The target is the ribonuclease P protein component from Eubacteriales.

Target sequence: MKFTTSLKKNHEFKRVYTRGKSVASSHVVLYCLKNGYNANRLGITVGSKVGNAVIRNRVRRRLKEIYRISEDMFSKGWDLVLVSRVRAGEADFKEIRSDFLQVAAKLGLVKQPGLKKEC

Starting binder sequence: MKLSKKLAEKVLEKLLKNPDLQESSNPMKRTIYESVKSAYKKGGKKKGLEMIDYFAENHPQEMYGILMGLMLDDEEIEDFDFQ

All structures here, and all gains, losses and unchanged outcomes, are computed rather than measured.

## Step 1: position 53

Binder Asp53, in helix 3, has no steady contact with the target. What does the replacement p.Asp53Asn do?

Predicted affinity is essentially unchanged, so the starting design remains the reference, the best design so far. Asn53 makes no lasting contact either, suggesting that this charge matters little. Elsewhere, binder Phe82 gains a backbone hydrogen bond with target Val86, without evident benefit.

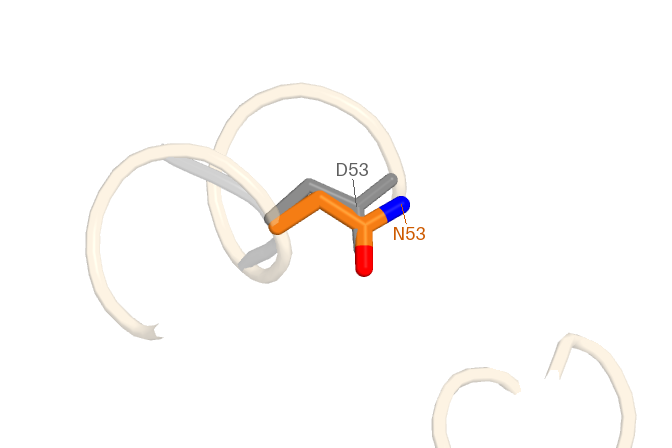
Binder p.Asp53Asn, with the old side chain gray and the new one orange; target residues, blue in close-ups, are too distant to appear. Throughout, dashed lines are the polar contacts of just the one model drawn; a bond that most other predictions lack is treated as absent in the text.

## Step 2: position 22

Binder Gln22 lies in a loop and holds no consistent contact with the target. How does p.Gln22Asp fare?

Predicted affinity increases, and this design becomes the reference. Asp22 forms a salt bridge with target Arg19. The charge pairing probably outweighs what is lost: binder Leu21 leaves target Thr18, and binder Ser24 gives up its hydrogen bonds to the backbone of target Thr18 and Arg19.

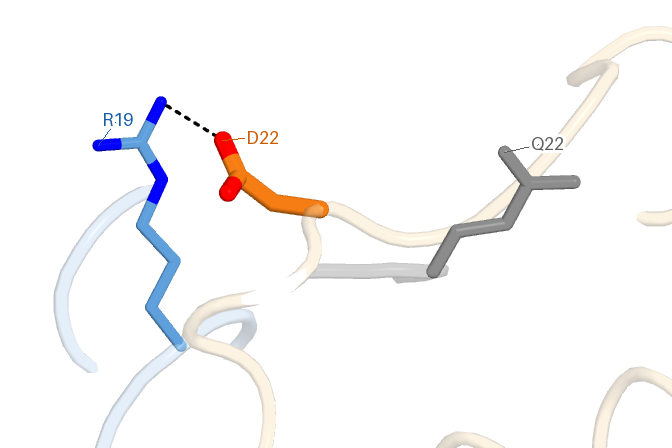
Binder p.Gln22Asp beside target Arg19.

## Step 3: position 64

Binder Tyr64, in helix 4, rests against target Tyr17, Tyr31 and Val83. What follows from p.Tyr64Ser?

The replacement is predicted to be damaging, and Tyr64 stays. The complex cannot be modelled reliably, so serine's contacts are unknown. It is probably too small to cover this aromatic, hydrophobic patch.

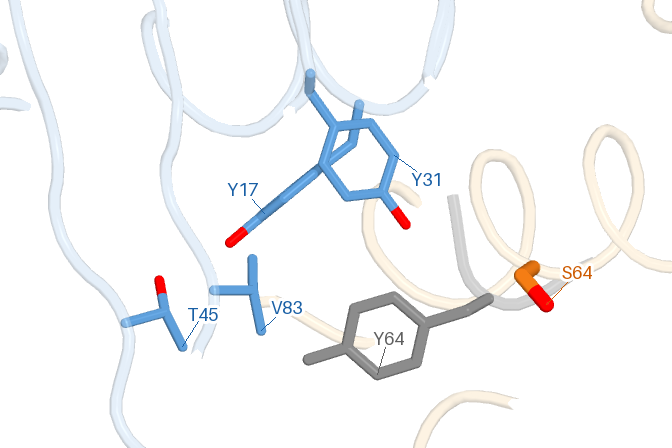
Binder p.Tyr64Ser with target Tyr17, Tyr31, Thr45 and Val83.

## Step 4: position 68

One helical turn along, binder Met68 lies against target Tyr17. What is the effect of p.Met68Gln?

Predicted affinity decreases sharply, so Met68 is kept. No dependable bound arrangement emerges. Glutamine is about as long as methionine, but its polar amide probably suits the target's ring less well than a nonpolar thioether does.

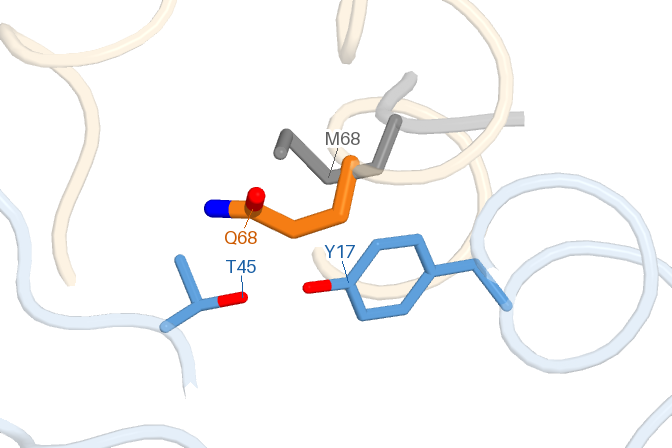
Binder p.Met68Gln with target Tyr17 and Thr45.

## Step 5: position 82

In the binder's tail, Phe82 contacts target Val29 and Arg85 and shares a backbone hydrogen bond with target Val86. What happens with p.Phe82Tyr?

It is predicted to be tolerated, with no gain, and is not carried forward. Tyr82 keeps the same contacts, suggesting that the hydroxyl adds little to the ring. Elsewhere, binder Asp20 and Glu23 take over from Asp22 in pairing with target Arg19, and binder Leu21 returns to target Thr18.

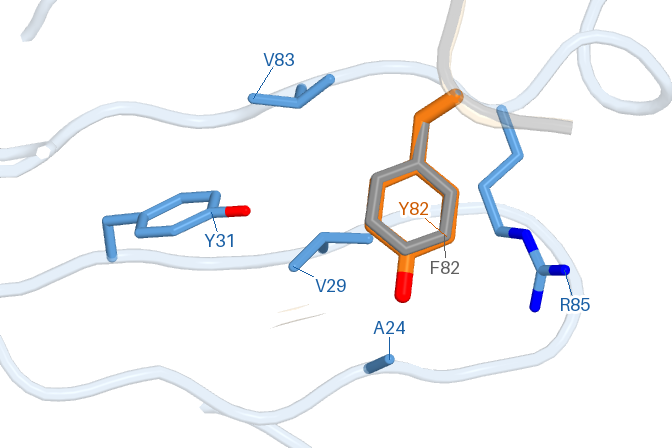
Binder p.Phe82Tyr near target Val29, Val83 and Arg85.

## Step 6: position 65

Binder Gly65, in helix 4, only grazes target Tyr17, Thr18 and Tyr31. What does p.Gly65Ser do?

A large decrease in predicted affinity follows, and glycine stays. The binder can no longer be placed with confidence. The helix may pass so close to the target here that even a small side chain has no room.

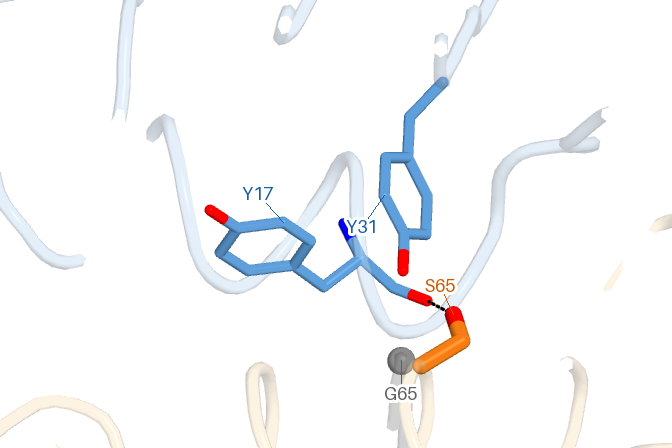
Binder p.Gly65Ser with target Tyr17 and Tyr31.

## Step 7: position 64

Binder Tyr64 presents its ring to target Tyr17, Tyr31 and Val83. How does p.Tyr64Met, with a flexible hydrophobic chain, compare?

It is predicted to be severely damaging and is discarded. There is no trustworthy model of the new contacts. Hydrophobicity alone seems insufficient, and the patch probably favors tyrosine's broad, rigid shape.

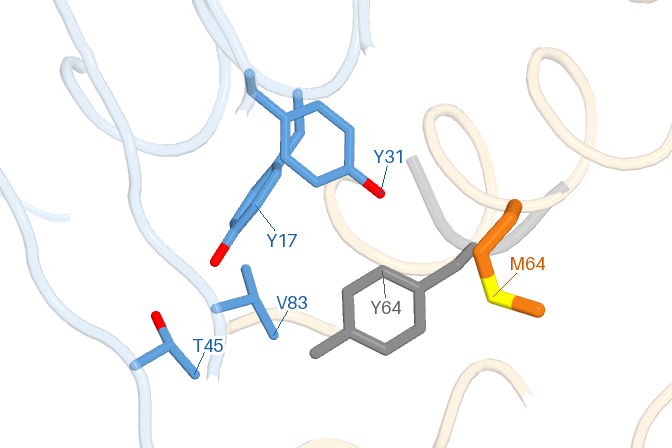
Binder p.Tyr64Met among target Tyr17, Tyr31, Thr45 and Val83.

## Step 8: position 66

Binder Ile66, also in helix 4, has no stable target contact. What comes of p.Ile66Arg?

Predicted affinity decreases, and the reference stands. Arg66 merely brushes target Thr18, which does not explain the loss. Isoleucine may support the binder's own fold, or a positive charge may be unwelcome near this basic surface.

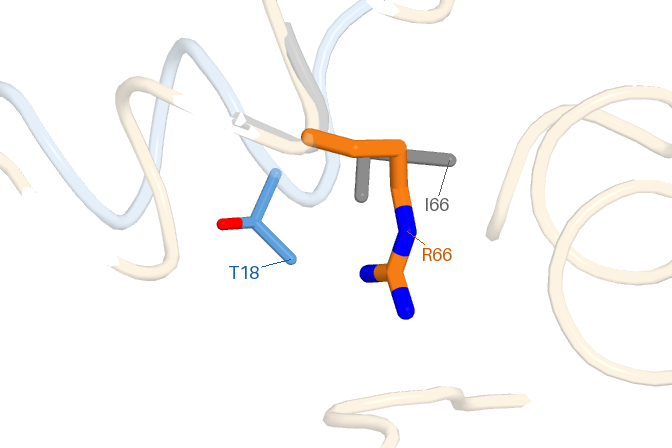
Binder p.Ile66Arg beside target Thr18.

## Step 9: position 26

Binder Asn26, in a loop, lightly touches target Arg19 and Gly20. What is the effect of p.Asn26Asp?

Predicted affinity increases greatly, and the new reference carries both Asp22 and Asp26. Asp26 makes a backbone-to-backbone hydrogen bond with target Arg19 and lies against target Lys21, while binder Ser25 settles onto that arginine. Because the side chain hardly changes in size, its negative charge is the likely cause, drawing the loop toward these basic residues.

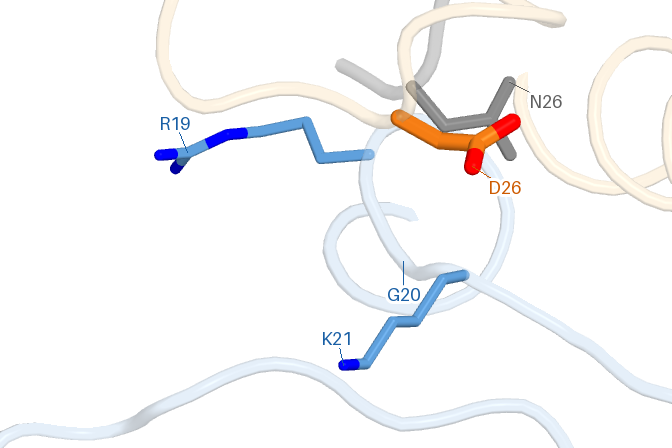
Binder p.Asn26Asp with target Arg19, Gly20 and Lys21.

## Step 10: position 26

Binder Asp26 now bonds to the backbone of target Arg19 and contacts target Lys21. How does p.Asp26Ser fare?

Predicted affinity decreases steeply, so Asp26 stays. Ser26 has only a glancing contact with target Arg19. Serine has the same backbone groups, so the lost hydrogen bond suggests that the aspartate side chain helps position the loop.

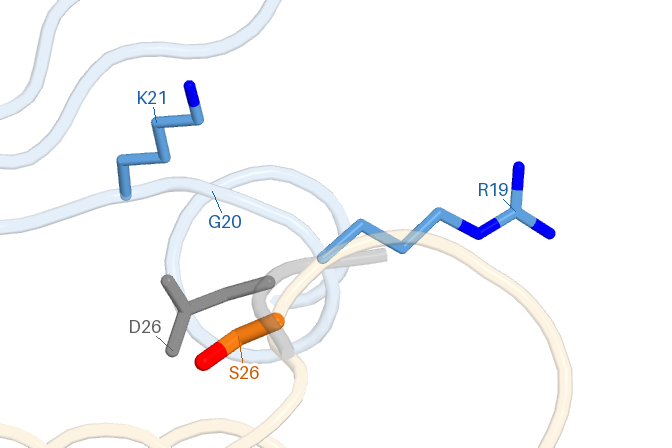
Binder p.Asp26Ser near target Arg19, Gly20 and Lys21.

## Step 11: position 64

Binder Tyr64 still meets target Tyr17, Tyr31 and Val83. What does p.Tyr64Ser do now that the reference contains Asp26?

It is predicted to be highly damaging and is dropped. Ser64 just reaches target Tyr31. Binder Glu23 and Ser24 gain contacts with target Arg19, but binder Ser25, Gln61 and Asp81 lose contacts with target Arg19, Tyr31 and Gly47, respectively. The acidic loop apparently cannot compensate for the missing ring.

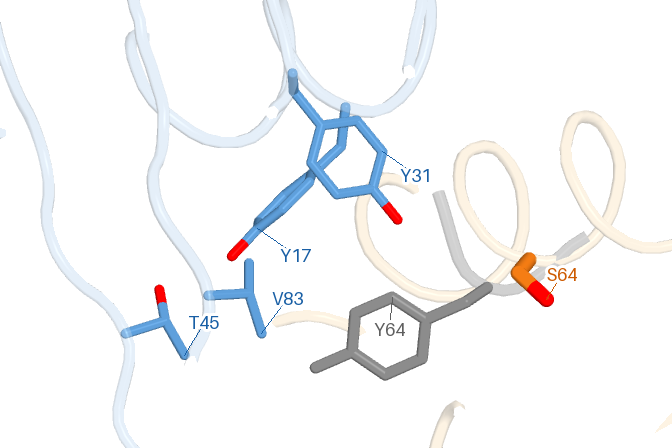
Binder p.Tyr64Ser beside target Tyr17, Tyr31, Thr45 and Val83.

## Step 12: position 72

Binder Leu72, in the loop after helix 4, nestles against target Asn10, Phe13 and Lys14. What follows from p.Leu72Gln?

The decrease in predicted affinity is large, and leucine is retained. Gln72 contacts target Lys14 and Tyr17, leaving Asn10 and Phe13, and binder Phe82 loses its backbone bond with target Val86. A polar amide is probably a poor substitute for leucine against the target's phenyl ring.

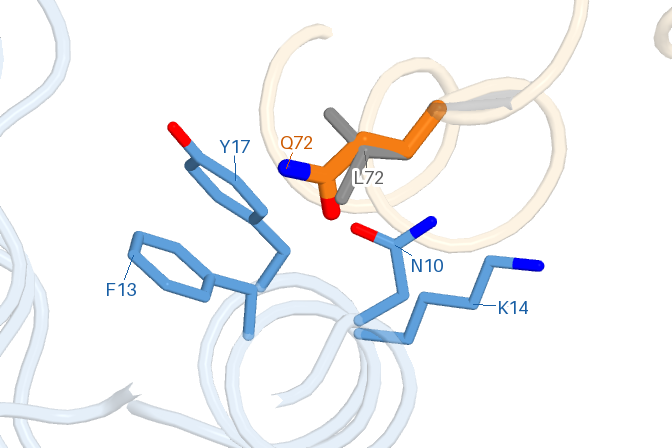
Binder p.Leu72Gln with target Asn10, Phe13, Lys14 and Tyr17.

## Step 13: position 81

Binder Asp81, in the tail, touches target Gly47 and Lys49 and hydrogen-bonds to the backbone of target Ser48 and Lys49. What happens with p.Asp81Lys?

Predicted affinity decreases greatly, and Asp81 is kept. Lys81 finds no steady partner, and the backbone bond between binder Phe82 and target Val86 disappears. A carboxylate suits the exposed backbone NH groups at the start of a helix, whereas lysine cannot accept those bonds and is probably repelled by target Lys49.

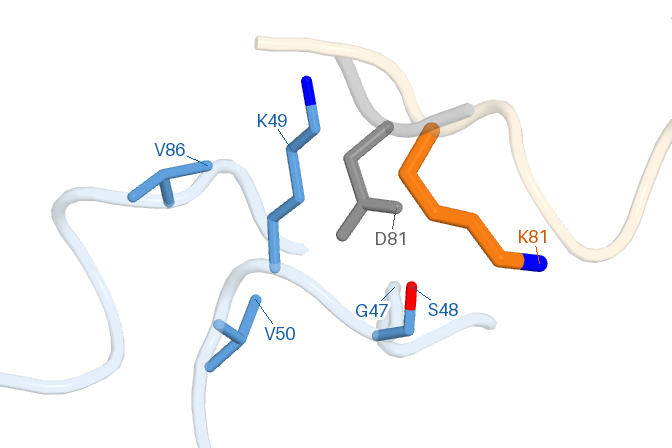
Binder p.Asp81Lys near target Gly47, Ser48, Lys49 and Val86.

## Step 14: position 26

Binder Asp26 engages the backbone of target Arg19 and rests on target Lys21. How does p.Asp26Leu, similarly branched but nonpolar, compare?

It is predicted to be very damaging, and the reference holds. Leu26 still contacts target Lys21 but lacks the backbone bond. Binder Ser25 and Gln61 lose their packing against target Arg19 and Ala24, respectively, although binder Lys29 gains contacts with target Thr18. Together with asparagine and serine, leucine points to charge as aspartate's likely advantage.

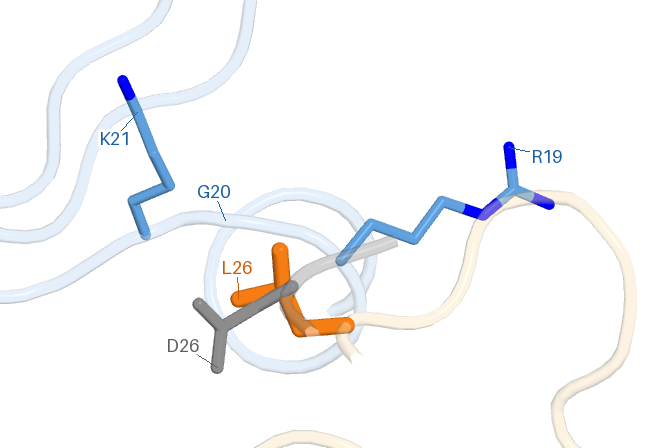
Binder p.Asp26Leu with target Arg19, Gly20 and Lys21.

## Step 15: position 77

Binder Ile77 sits in the tail without a persistent target contact. What does p.Ile77Val do?

Predicted affinity stays level, and the reference is unchanged. Val77 likewise has no regular target partner, so the missing carbon probably matters little.

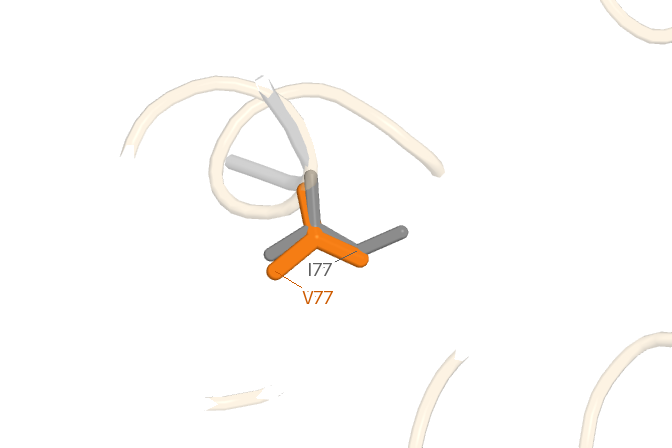
Binder p.Ile77Val, with no target residue near enough to draw.

## Step 16: position 79

Binder Asp79, also in the tail, hydrogen-bonds through its backbone to target Lys49. What comes of p.Asp79Ser?

The replacement is predicted to be tolerated, but brings no gain and is not kept. Ser79 only skims target Ser48 and Lys49, suggesting that neither the bond nor this charge contributes much.

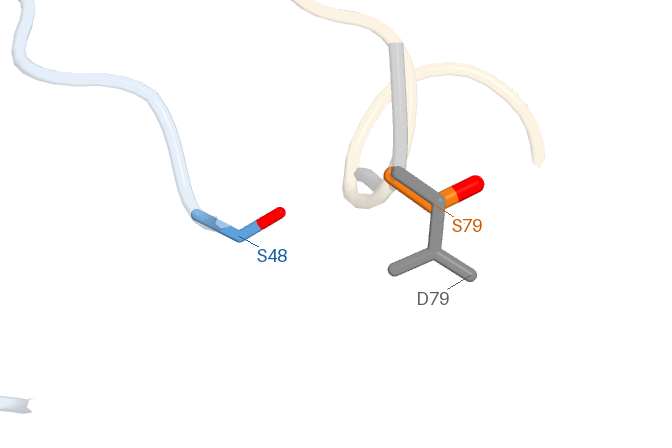
Binder p.Asp79Ser beside target Ser48.

## Step 17: position 83

The binder's C-terminal Gln83 has marginal contact with target Lys49, Arg85 and Val86. How does p.Gln83Met fare?

There is no appreciable change in predicted affinity, and Gln83 remains. Met83 only brushes target Arg85 and Val86, so this position is probably too loosely engaged for the difference to count.

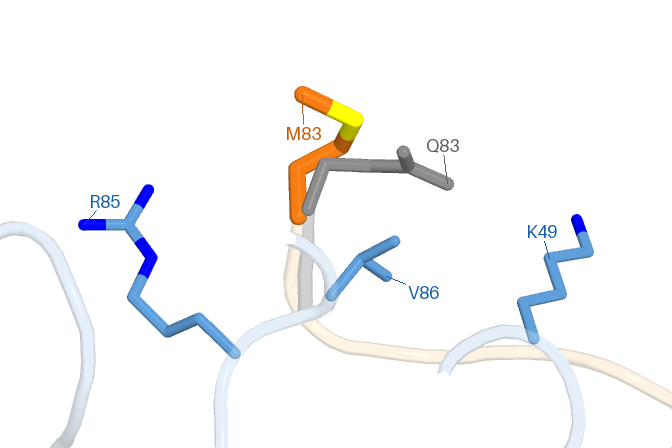
Binder p.Gln83Met with target Lys49, Arg85 and Val86.

## Step 18: position 64

Binder Tyr64 spans target Tyr17, Tyr31 and Val83. What is the effect of another aromatic ring, through p.Tyr64His?

Predicted affinity decreases sharply, and tyrosine stays. His64 touches and hydrogen-bonds to target Tyr31 but no longer packs against Tyr17 or Val83. Other contacts shift: binder Glu23 and Ser24 gain bonds to target Arg19, while binder Asp26 loses its own. The smaller, more polar ring probably covers the patch poorly, as inferred for serine and methionine.

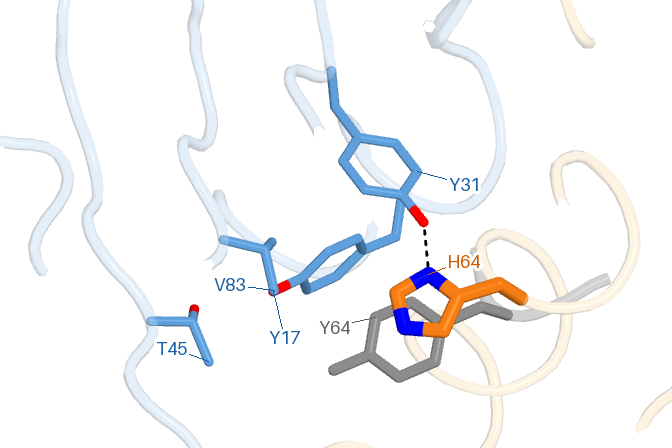
Binder p.Tyr64His with target Tyr17, Tyr31, Thr45 and Val83.

## Step 19: position 29

Binder Lys29, in helix 2, hydrogen-bonds to the backbone of target Tyr17 and Gly20. What happens with p.Lys29Arg?

It is predicted to be severely damaging, so Lys29 is retained. Arg29 keeps those bonds and adds contact with target Thr18, and binder Asp22 comes to rest on target Arg19. However, binder Ser25 and Asp26 lose their packing against target Arg19 and Lys21, respectively. The bulkier guanidinium group may displace the neighboring loop.

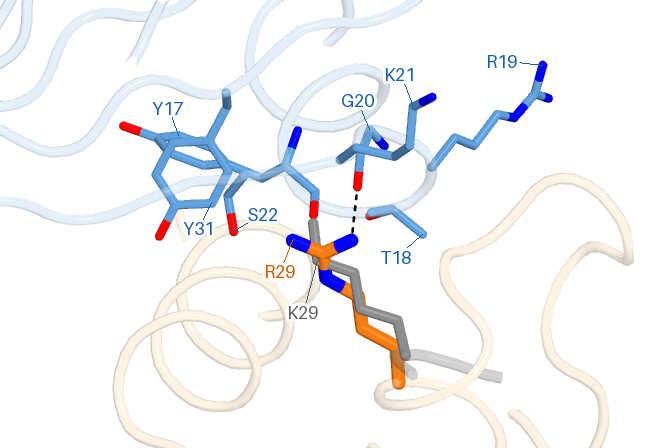
Binder p.Lys29Arg near target Tyr17, Thr18, Arg19, Gly20 and Lys21.

## What the predictions favor

The best design overall is p.Gln22Asp/p.Asn26Asp, with much higher predicted affinity than the start and a confidently modelled interface.

Final binder sequence: MKLSKKLAEKVLEKLLKNPDLDESSDPMKRTIYESVKSAYKKGGKKKGLEMIDYFAENHPQEMYGILMGLMLDDEEIEDFDFQ

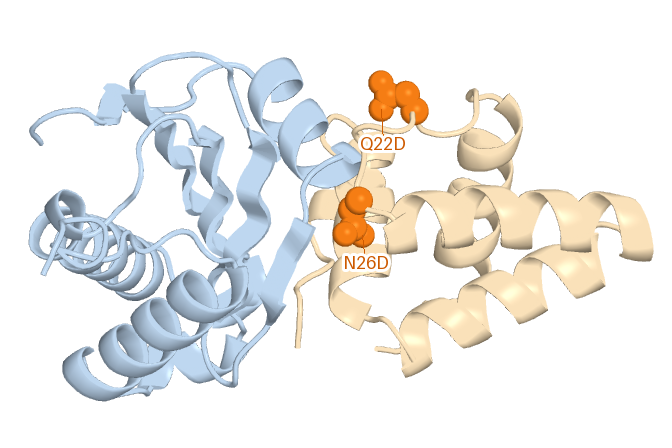
The whole final complex, with the target pale blue, the binder pale orange and binder Asp22 and Asp26 as orange spheres.

The predictions favor an acidic binder loop beside target Arg19 and Lys21, above all aspartate at position 26 over asparagine, serine or leucine. Binder Asp22 also helps when introduced, although its salt bridge is absent from the final model. Nearby, binder position 29 prefers lysine to arginine.

Against the target's hydrophobic surface, they favor binder Tyr64 over serine, methionine or histidine, glycine over serine at 65, and nonpolar Met68 and Leu72 over glutamine. In the binder's tail, they favor Asp81 facing the backbone of target Ser48 and Lys49, and accept either phenylalanine or tyrosine at 82.

The replacements tried at binder positions 53, 77, 79 and 83 make little predicted difference. The changes to avoid are those that shrink, crowd or add polarity to the hydrophobic contacts, remove the charge at binder position 26, or put a positive charge at 66 or 81.